The target is the HTH lysR-type domain-containing protein from Pararhodobacter oceanensis.

Target sequence: MNDAQRDYDIARLRTFVAIVKTGDLQAAAEQLKTSHAQVSVRLRSLEDHWGVELFKRTPSGMILTAAGAALLPKARAILAESNPNPIRKRHDPGG

Starting nanobody, with residues counted in order along the chain: QVQLQESGGGLVQAGGSLRVSCAASGRTSSIAATAWFRQAPGKEREFLAAMYRSGTTEYGDSVRGRFTISRDYAKNSVDLQLDGLRPEDTAVYYCAALRPDRYGLREEDFAYWGQGTQVTVSS

Co-folded model of the target and the binder:
Amino acid sequence: MNDAQRDYDIARLRTFVAIVKTGDLQAAAEQLKTSHAQVSVRLRSLEDHWGVELFKRTPSGMILTAAGAALLPKARAILAESNPNPIRKRHDPGG
Amino acid sequence: QVQLQESGGGLVQAGGSLRVSCAASGRTSSIAATAWFRQAPGKEREFLAAMYRSGTTEYGDSVRGRFTISRDYAKNSVDLQLDGLRPEDTAVYYCAALRPDRYGLREEDFAYWGQGTQVTVSS
């Protein structure tokens, strides 16, 4: 798996978890510092990949389906292993 | 920026029930999840349950079916109902708040902690 594919997979999982945390696509977008449209695209992409709906939209917000509830602990485990450190380790012995 | 205060601990007989509450103040809109942990003397802090801002809940394996996490909107608190208590449930119970930029439920992912409330279960 190349770095671009891994970064995209992580972005989709972060988006999924952000929706779980906030219950709302717009709030998830604000948390992720991205657009509502991008959140929607990432969610649809993830649902297409799994072939299932992960959320139901209700008047009170986004609610996990059974498939979404099954994904949540896996998503968190993957994201915990994807430590944002090292962002980069640049060491310039300048002297 | 967020302050958490547990309450509701005390002494209870085995088989009894107790409700502990976690009241939050300050920038509470920044809390992504409120979780309950416990720590018995000489043991590691153990995850019990979490309530996400969305209302989604998760439970630790050791307490599934006996403890129930809920939100009290009037008190702006996240409560843990402790049923079927046993002497081994004796511990300090802590609430903790997860920041929006965290995605895990490990102890280190929680930025704010209460001081704890003691629950003692006598036989």
């Amino acid at each position: 798996m190349n770095d671009a594919q891994r970064d995209y997979d992580i972005a989709r999982l972060r988006t999924f978890v952000a929706i779980v945390k906030t219950g709302d696509l717009q709030a998830a977008a604000e948390q992720l510092k991205t657009s509502h449209a991008q959140v929607s695209v990432r969610l649809r992409s993830l649902e297409d990949h799994w072939g299932v709906e992960l959320f139901k939209r209700t008047p009170s917000g986004m609610i996990l389906t059974a498939a979404g509830a099954a994904l949540l602990p896996k998503a968190r485990a993957i994201l915990a292993e994807s430590n944002p450190n090292p962002i980069r380790k640049r060491h310039d012995p300048g002297g | 920026q967020v302050q958490l205060q547990e309450s509701g601990g005390g002494l209870v007989q085995a088989g009894g029930s107790l409700r502990v509450s976690c009241a939050a103040s300050g920038r509470t809109s920044s809390i992504a999840a409120t979780a309950w942990f416990r720590q018995a003397p000489g043991k590691e802090r153990e995850f019990l349950a979490a309530m996400y801002r969305s209302g989604t809940t998760e439970y630790g394996d050791s307490v599934r079916g006996r403890f129930t996490i809920s939100r009290d909107y009037a008190k702006n608190s996240v409560d843990l109902q402790l049923d079927g208590l046993r002497p081994e449930d004796t511990a300090v119970y802590y609430c903790a708040a997860l920041r929006p930029d965290r995605y895990g439920l490990r102890e280190e992912d929680f930025a704010y902690w209460g001081q704890g409330t003691q629950v003692t279960v006598s036989s």

All structures and binding outcomes here are computed, not measured, so read each effect as a prediction.

## Trial 1: R102->S with G104->I

Against the target, the variant carrying R102->S and G104->I is predicted to perform worse than the starting design, which stays the current lead. Both positions are in CDR3. In the lead, R102 forms a hydrogen bond through its backbone to the target's K21, while G104 only grazes the target's R76. With both swaps in place, the model no longer places either residue reliably. The contacts don't show which swap does the damage.

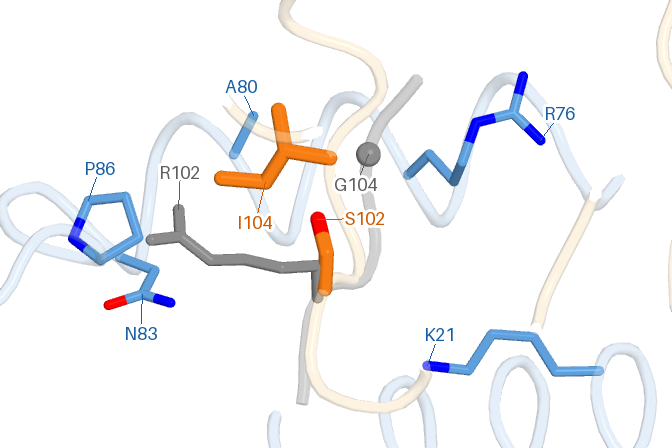
Close-up of R102->S and G104->I near the target's K21 and R76, with the old side chains in gray, the new ones in orange and target residues in blue. Only one of the repeated predictions is pictured each time, with dashes for its possible hydrogen bonds; the discussion ignores those that don't recur across predictions.

## Trial 2: S54->M with R102->F

This variant pairs S54->M in CDR2 with R102->F in CDR3, and its predicted binding is weaker than that of the current lead, which is kept. S54 does two jobs in the lead: its side chain hydrogen-bonds to the backbone of the target's V20, and its own backbone bonds with that of K21. Methionine has no hydroxyl to replace the first of these, a likely part of the loss. R102->F changes at the same time, though, and neither new residue has a dependable modelled position.

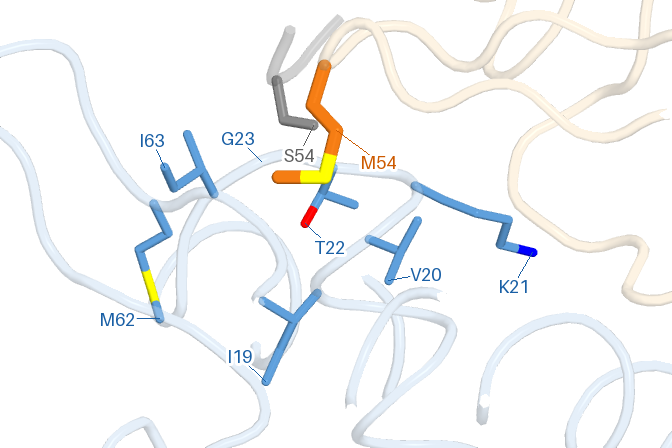
Close-up of S54->M beside the target's V20 and K21.

## Trial 3: Y103->L

Relative to the current lead, Y103->L is predicted to make the interaction with the target weaker, so the lead is unchanged. Y103, in CDR3, lies against the target's R14, V17 and L79. Leucine is greasy enough for V17 and L79, but it is smaller and has no aromatic ring, so it probably covers this mixed patch less well. Its modelled placement is too uncertain to show which contacts survive.

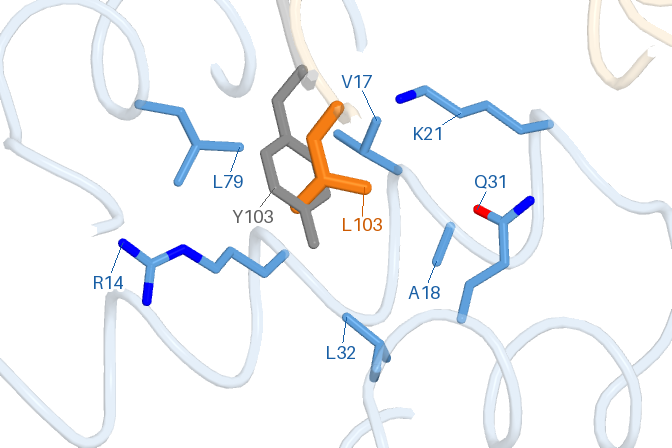
Close-up of Y103->L among the target's R14, V17 and L79.

## Trial 4: R102->H

Following R102->H, the complex shows essentially unchanged predicted binding, and the current lead stays as it was. The CDR3 residue hydrogen-bonds to the target's K21 through its backbone, and histidine keeps that bond. Since the contact doesn't depend on the arginine side chain, a near-neutral result is reasonable.

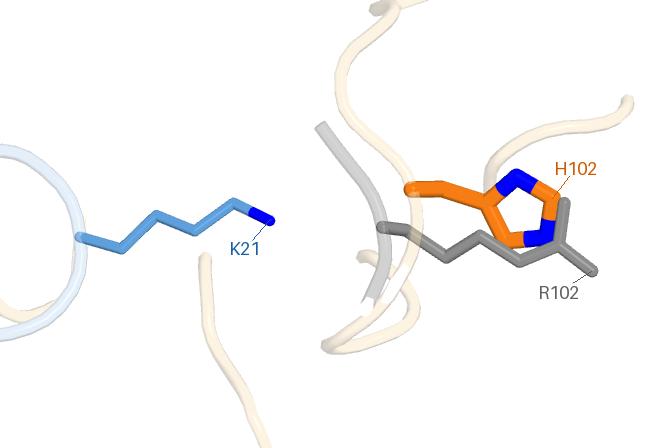
Close-up of R102->H next to the target's K21.

## Trial 5: T56->V

T56->V leaves the nanobody a stronger predicted binder, and this variant becomes the current lead. Position 56, in CDR2, rests on the target's V20 and L64 both before and after the swap. Valine is close to threonine in size but has a methyl group in place of the hydroxyl. The likely gain is a better match in polarity, with a nonpolar side chain facing two nonpolar ones.

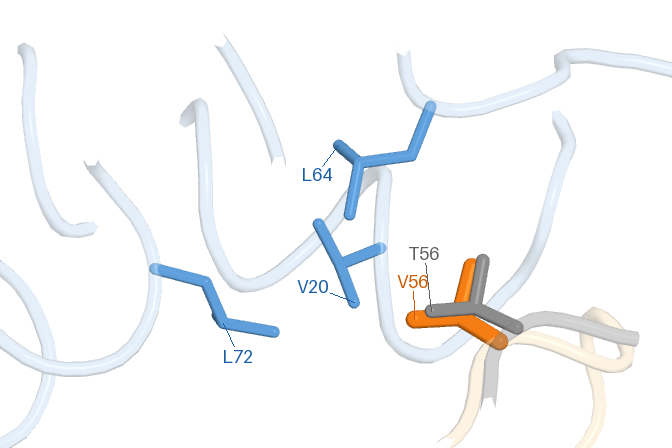
Close-up of T56->V against the target's V20 and L64.

## Trial 6: R53->Q with L105->E

R53->Q in CDR2 and L105->E in CDR3, compared together with the current lead, produce far looser predicted binding, and the lead is retained. R53 makes only slight contact with the target's K21 here, while L105 lies along R76. Glutamate might be expected to pair with the positive charge of R76, but the model gives no trustworthy pose for either new residue. The contacts leave the size of the drop unexplained.

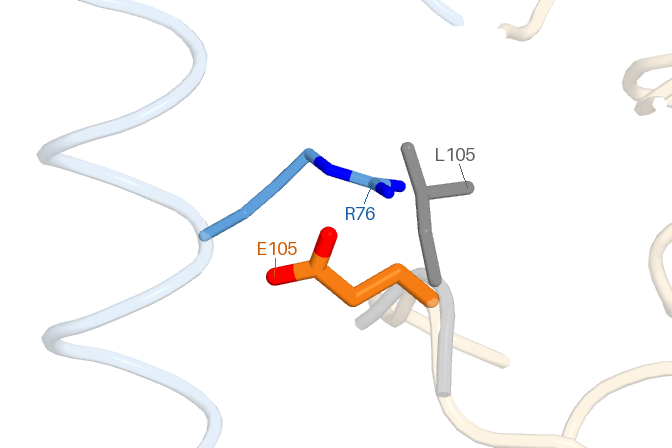
Close-up of L105->E near the target's R76.

## Trial 7: R53->K with Y103->K

Against the target, the variant with R53->K and Y103->K is predicted to perform far worse than the current lead, which carries on. Y103 covers the target's R14, V17 and L79. A lysine there swaps an aromatic ring for a charged, flexible chain beside a positive arginine and two greasy residues, which probably suits the patch poorly. R53->K may contribute too, and neither lysine is placed with confidence.

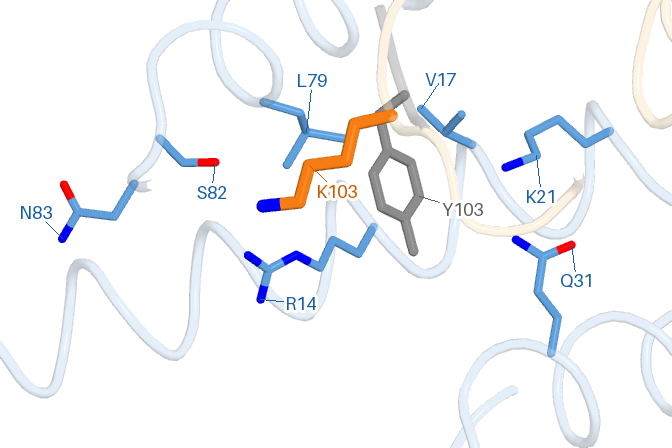
Close-up of Y103->K, laid onto the earlier design's pose, near the target's R14, V17 and L79.

## Trial 8: R102->E

The variant here is R102->E, and its predicted binding is about on par with that of the current lead, which remains in place. The backbone hydrogen bond to the target's K21 persists. Glutamate also forms a salt bridge with the target's K89, and P100 of the binder now rests on Q31. These extra contacts bring no clear predicted benefit, perhaps because the new charge pair adds little overall.

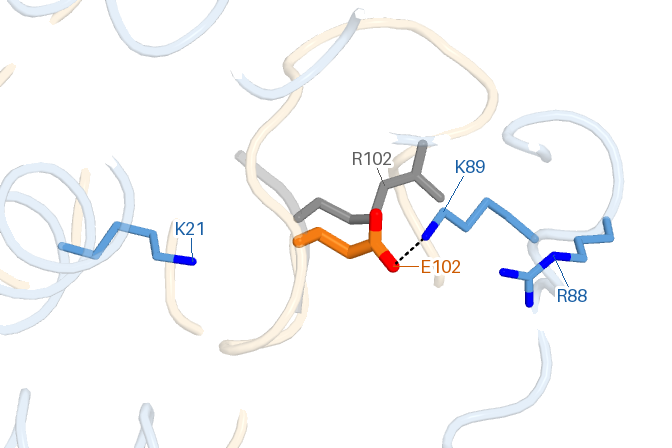
Close-up of R102->E with the target's K21 and K89.

## Trial 9: Y52->F with S54->P

Relative to the current lead, Y52->F plus S54->P is predicted to make the interaction with the target much weaker, so the lead stands. Both residues are in CDR2. Y52 lies over the target's V20 and K21, and S54 bonds to the same two residues. Proline lacks serine's hydroxyl, so the side-chain bond to the backbone of V20 cannot be kept. That probably hurts, but the pair alone can't divide the blame, and neither residue settles into a clear pose.

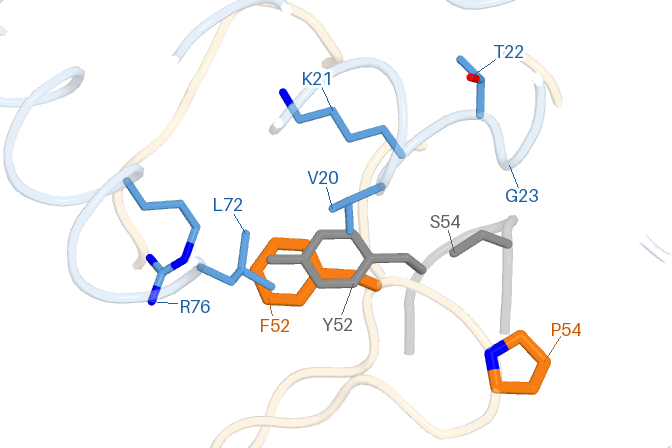
Close-up of Y52->F and S54->P near the target's V20, K21 and R76.

## Trial 10: Y52->F

Following Y52->F alone, the complex shows severely impaired predicted binding, and the current lead is kept. Phenylalanine retains the ring and drops only the hydroxyl, so the inference is that this polar group matters. The lead's own contacts, packing on the target's V20 and K21, don't show how, and F52 has no reliable modelled position.

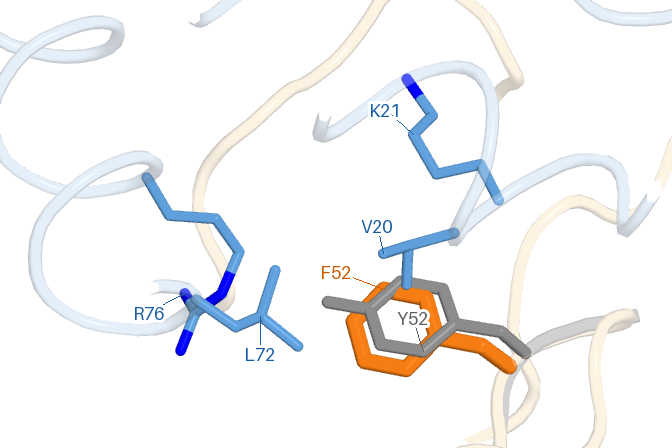
Close-up of Y52->F over the target's V20 and K21, with R76 nearby.

## Trial 11: R53->G with L105->F

R53->G and L105->F together leave the nanobody a far stronger predicted binder, and this variant becomes the current lead. G53 gains a backbone-to-backbone hydrogen bond with the target's K21, where R53 had made only slight contact. F105 still lies on R76, now offering an aromatic face to a positive charge, a generally favorable pairing that may help. Y103 gains a backbone hydrogen bond to R76 and loses its contact with R14. The two swaps are not separated.

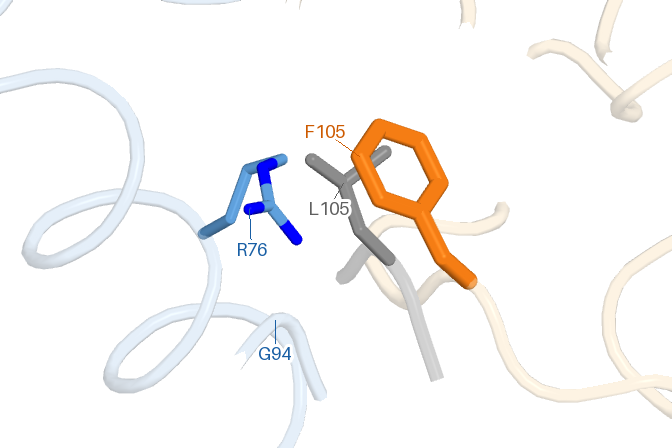
Close-up of L105->F on the target's R76.

## Trial 12: A32->P with E58->D

A32->P in CDR1 and E58->D in CDR2, compared with the current lead, produce far looser predicted binding, and the lead doesn't change. A32 touches the target's K21. E58 packs on L72 and forms a salt bridge with R76. Aspartate keeps the negative charge on a shorter side chain, so it may reach R76 less well. Neither replacement is confidently placed, and A32->P could be just as responsible.

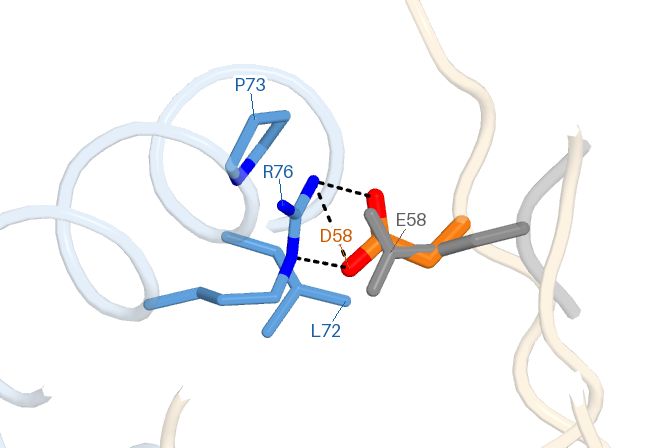
Close-up of E58->D near the target's L72 and R76.

## Trial 13: A32->N with S54->Y

Against the target, the variant with A32->N and S54->Y is predicted to perform far worse than the current lead, which is retained. N32 still packs on the target's K21, much as alanine did. Y54, by contrast, has only a faint contact with K21, and the hydrogen bonds S54 made to V20 and K21 are gone. Tyrosine's bulk probably fits poorly where a small serine sat, though A32->N can't be cleared.

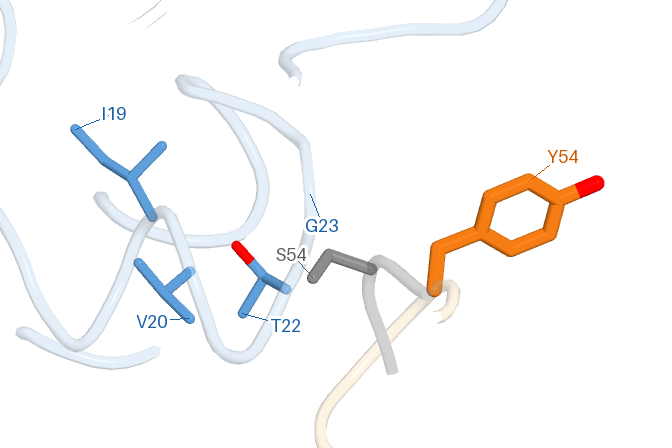
Close-up of S54->Y near the target's V20 and neighboring T22 and G23.

## Trial 14: E108->T with D109->M

This variant carries E108->T and D109->M, both late in CDR3, and its predicted binding is weaker than that of the current lead, which stays. E108 forms a salt bridge with the target's R88, while D109 has no lasting contact. T108 has no charge to offer R88 and merely brushes P86 and R90; M109 also brushes P86. Losing the charge pair is a plausible cause, but the whole pose shifts, and Y103 loses its backbone bond to R76.

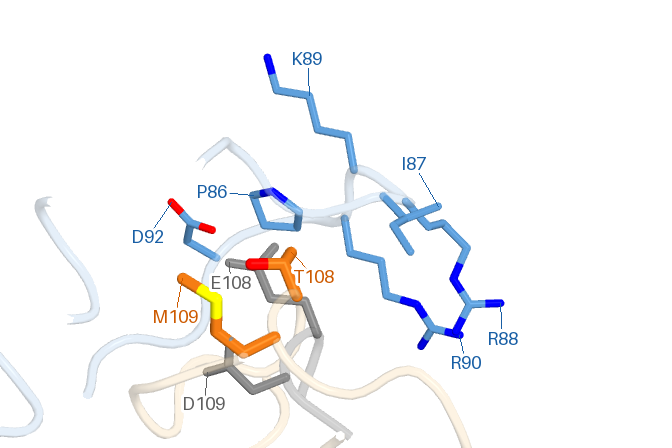
Close-up of E108->T and D109->M near the target's P86, R88 and R90.

## Trial 15: A33->V with R102->H

Relative to the current lead, A33->V plus R102->H is predicted to make the interaction with the target stronger, and this variant becomes the current lead. In CDR1, A33 has no steady contact, whereas the larger V33 packs on the target's K21. H102 keeps the backbone bond to K21. Y52 gains a hydrogen bond to R76, while P100 loses its backbone bond to K21. R102->H was neutral alone in an earlier lead, so A33->V is the likelier source of the gain, though not a proven one.

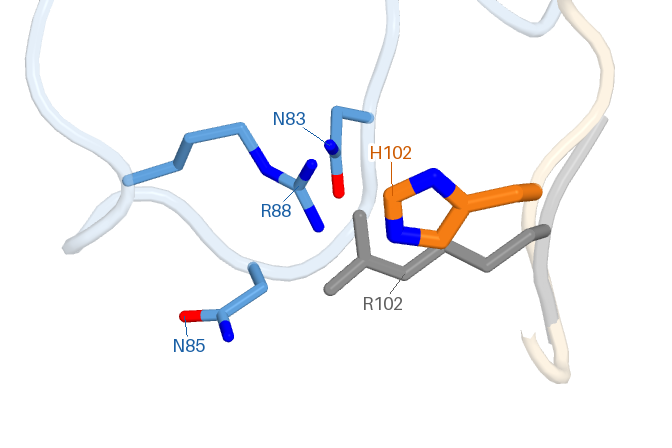
Close-up of R102->H, with the target's N83, N85 and R88 drawn.

## Trial 16: Y52->F with Y103->L

Following Y52->F and Y103->L, the complex shows severely impaired predicted binding, and the current lead is unchanged. F52 still packs on the target's V20 and K21 but loses L72 and the hydrogen bond to R76, which phenylalanine has no hydroxyl to make. L103 keeps its backbone bond to R76 and its contact with L79, but not its packing on V17 and R76. The pose also shifts, with E58 moving from L72 to P93, so the loss can't be assigned to one swap.

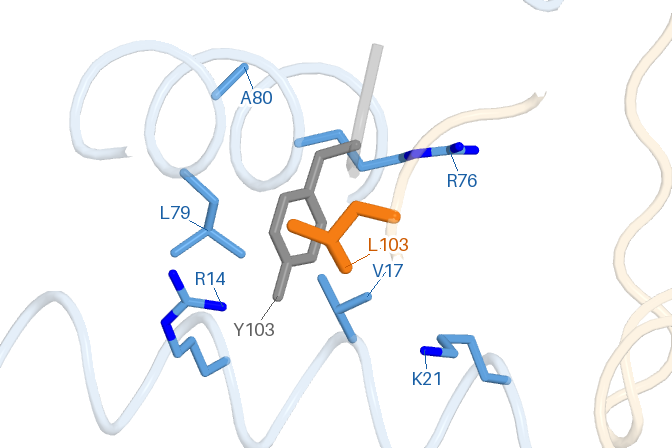
Close-up of Y103->L near the target's V17, R76 and L79.

## Final design

The overall best is the variant from trial 15. It carries T56->V, R53->G, L105->F, A33->V and R102->H, and is predicted to bind far more strongly than the starting design.

Final nanobody: QVQLQESGGGLVQAGGSLRVSCAASGRTSSIAVTAWFRQAPGKEREFLAAMYGSGVTEYGDSVRGRFTISRDYAKNSVDLQLDGLRPEDTAVYYCAALRPDHYGFREEDFAYWGQGTQVTVSS

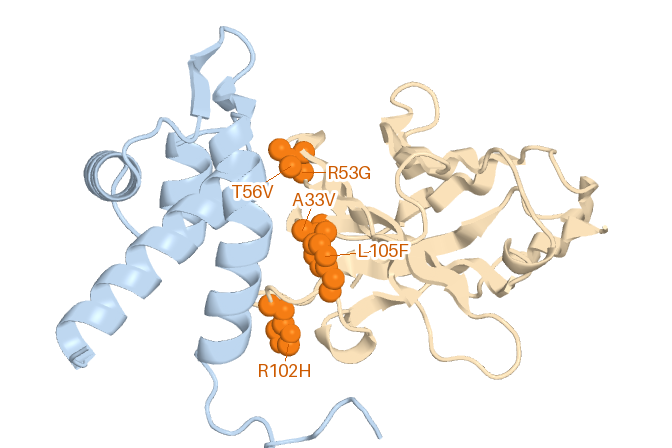
The whole final complex, with the target in pale blue, the binder in pale orange and the side chains that differ from the start as orange spheres.

## What this target wants from a binder

The predictions favor a binder that uses the target's K21 and R76 as anchors and covers the greasy surface around them. At 52, keep tyrosine: removing its hydroxyl alone is very costly. At 103, keep a large aromatic residue over V17 and L79; leucine alone is worse, and lysine fares badly in a pair.

At 56, a compact nonpolar side chain suits V20 and L64. At 54, serine is the safest choice, since methionine, proline and tyrosine all appear in losing pairs. At 58, glutamate suits R76 and L72, with only paired evidence against aspartate.

Glycine at 53 and phenylalanine at 105 are favored together, while glutamine or lysine at 53 and glutamate at 105 appear only in much weaker pairs. Valine at 33 looks helpful beside K21. Alanine at 32 is best left alone, though its replacements were never tested singly.

Position 102 tolerates arginine, histidine or glutamate, as its key bond comes from the backbone; serine and phenylalanine there remain doubtful. Keeping the acidic pair at 108 and 109 is also favored, with E108 facing R88. Above all, avoid giving up polar groups that bond to the target, or putting a positive charge on the patch that Y103 covers.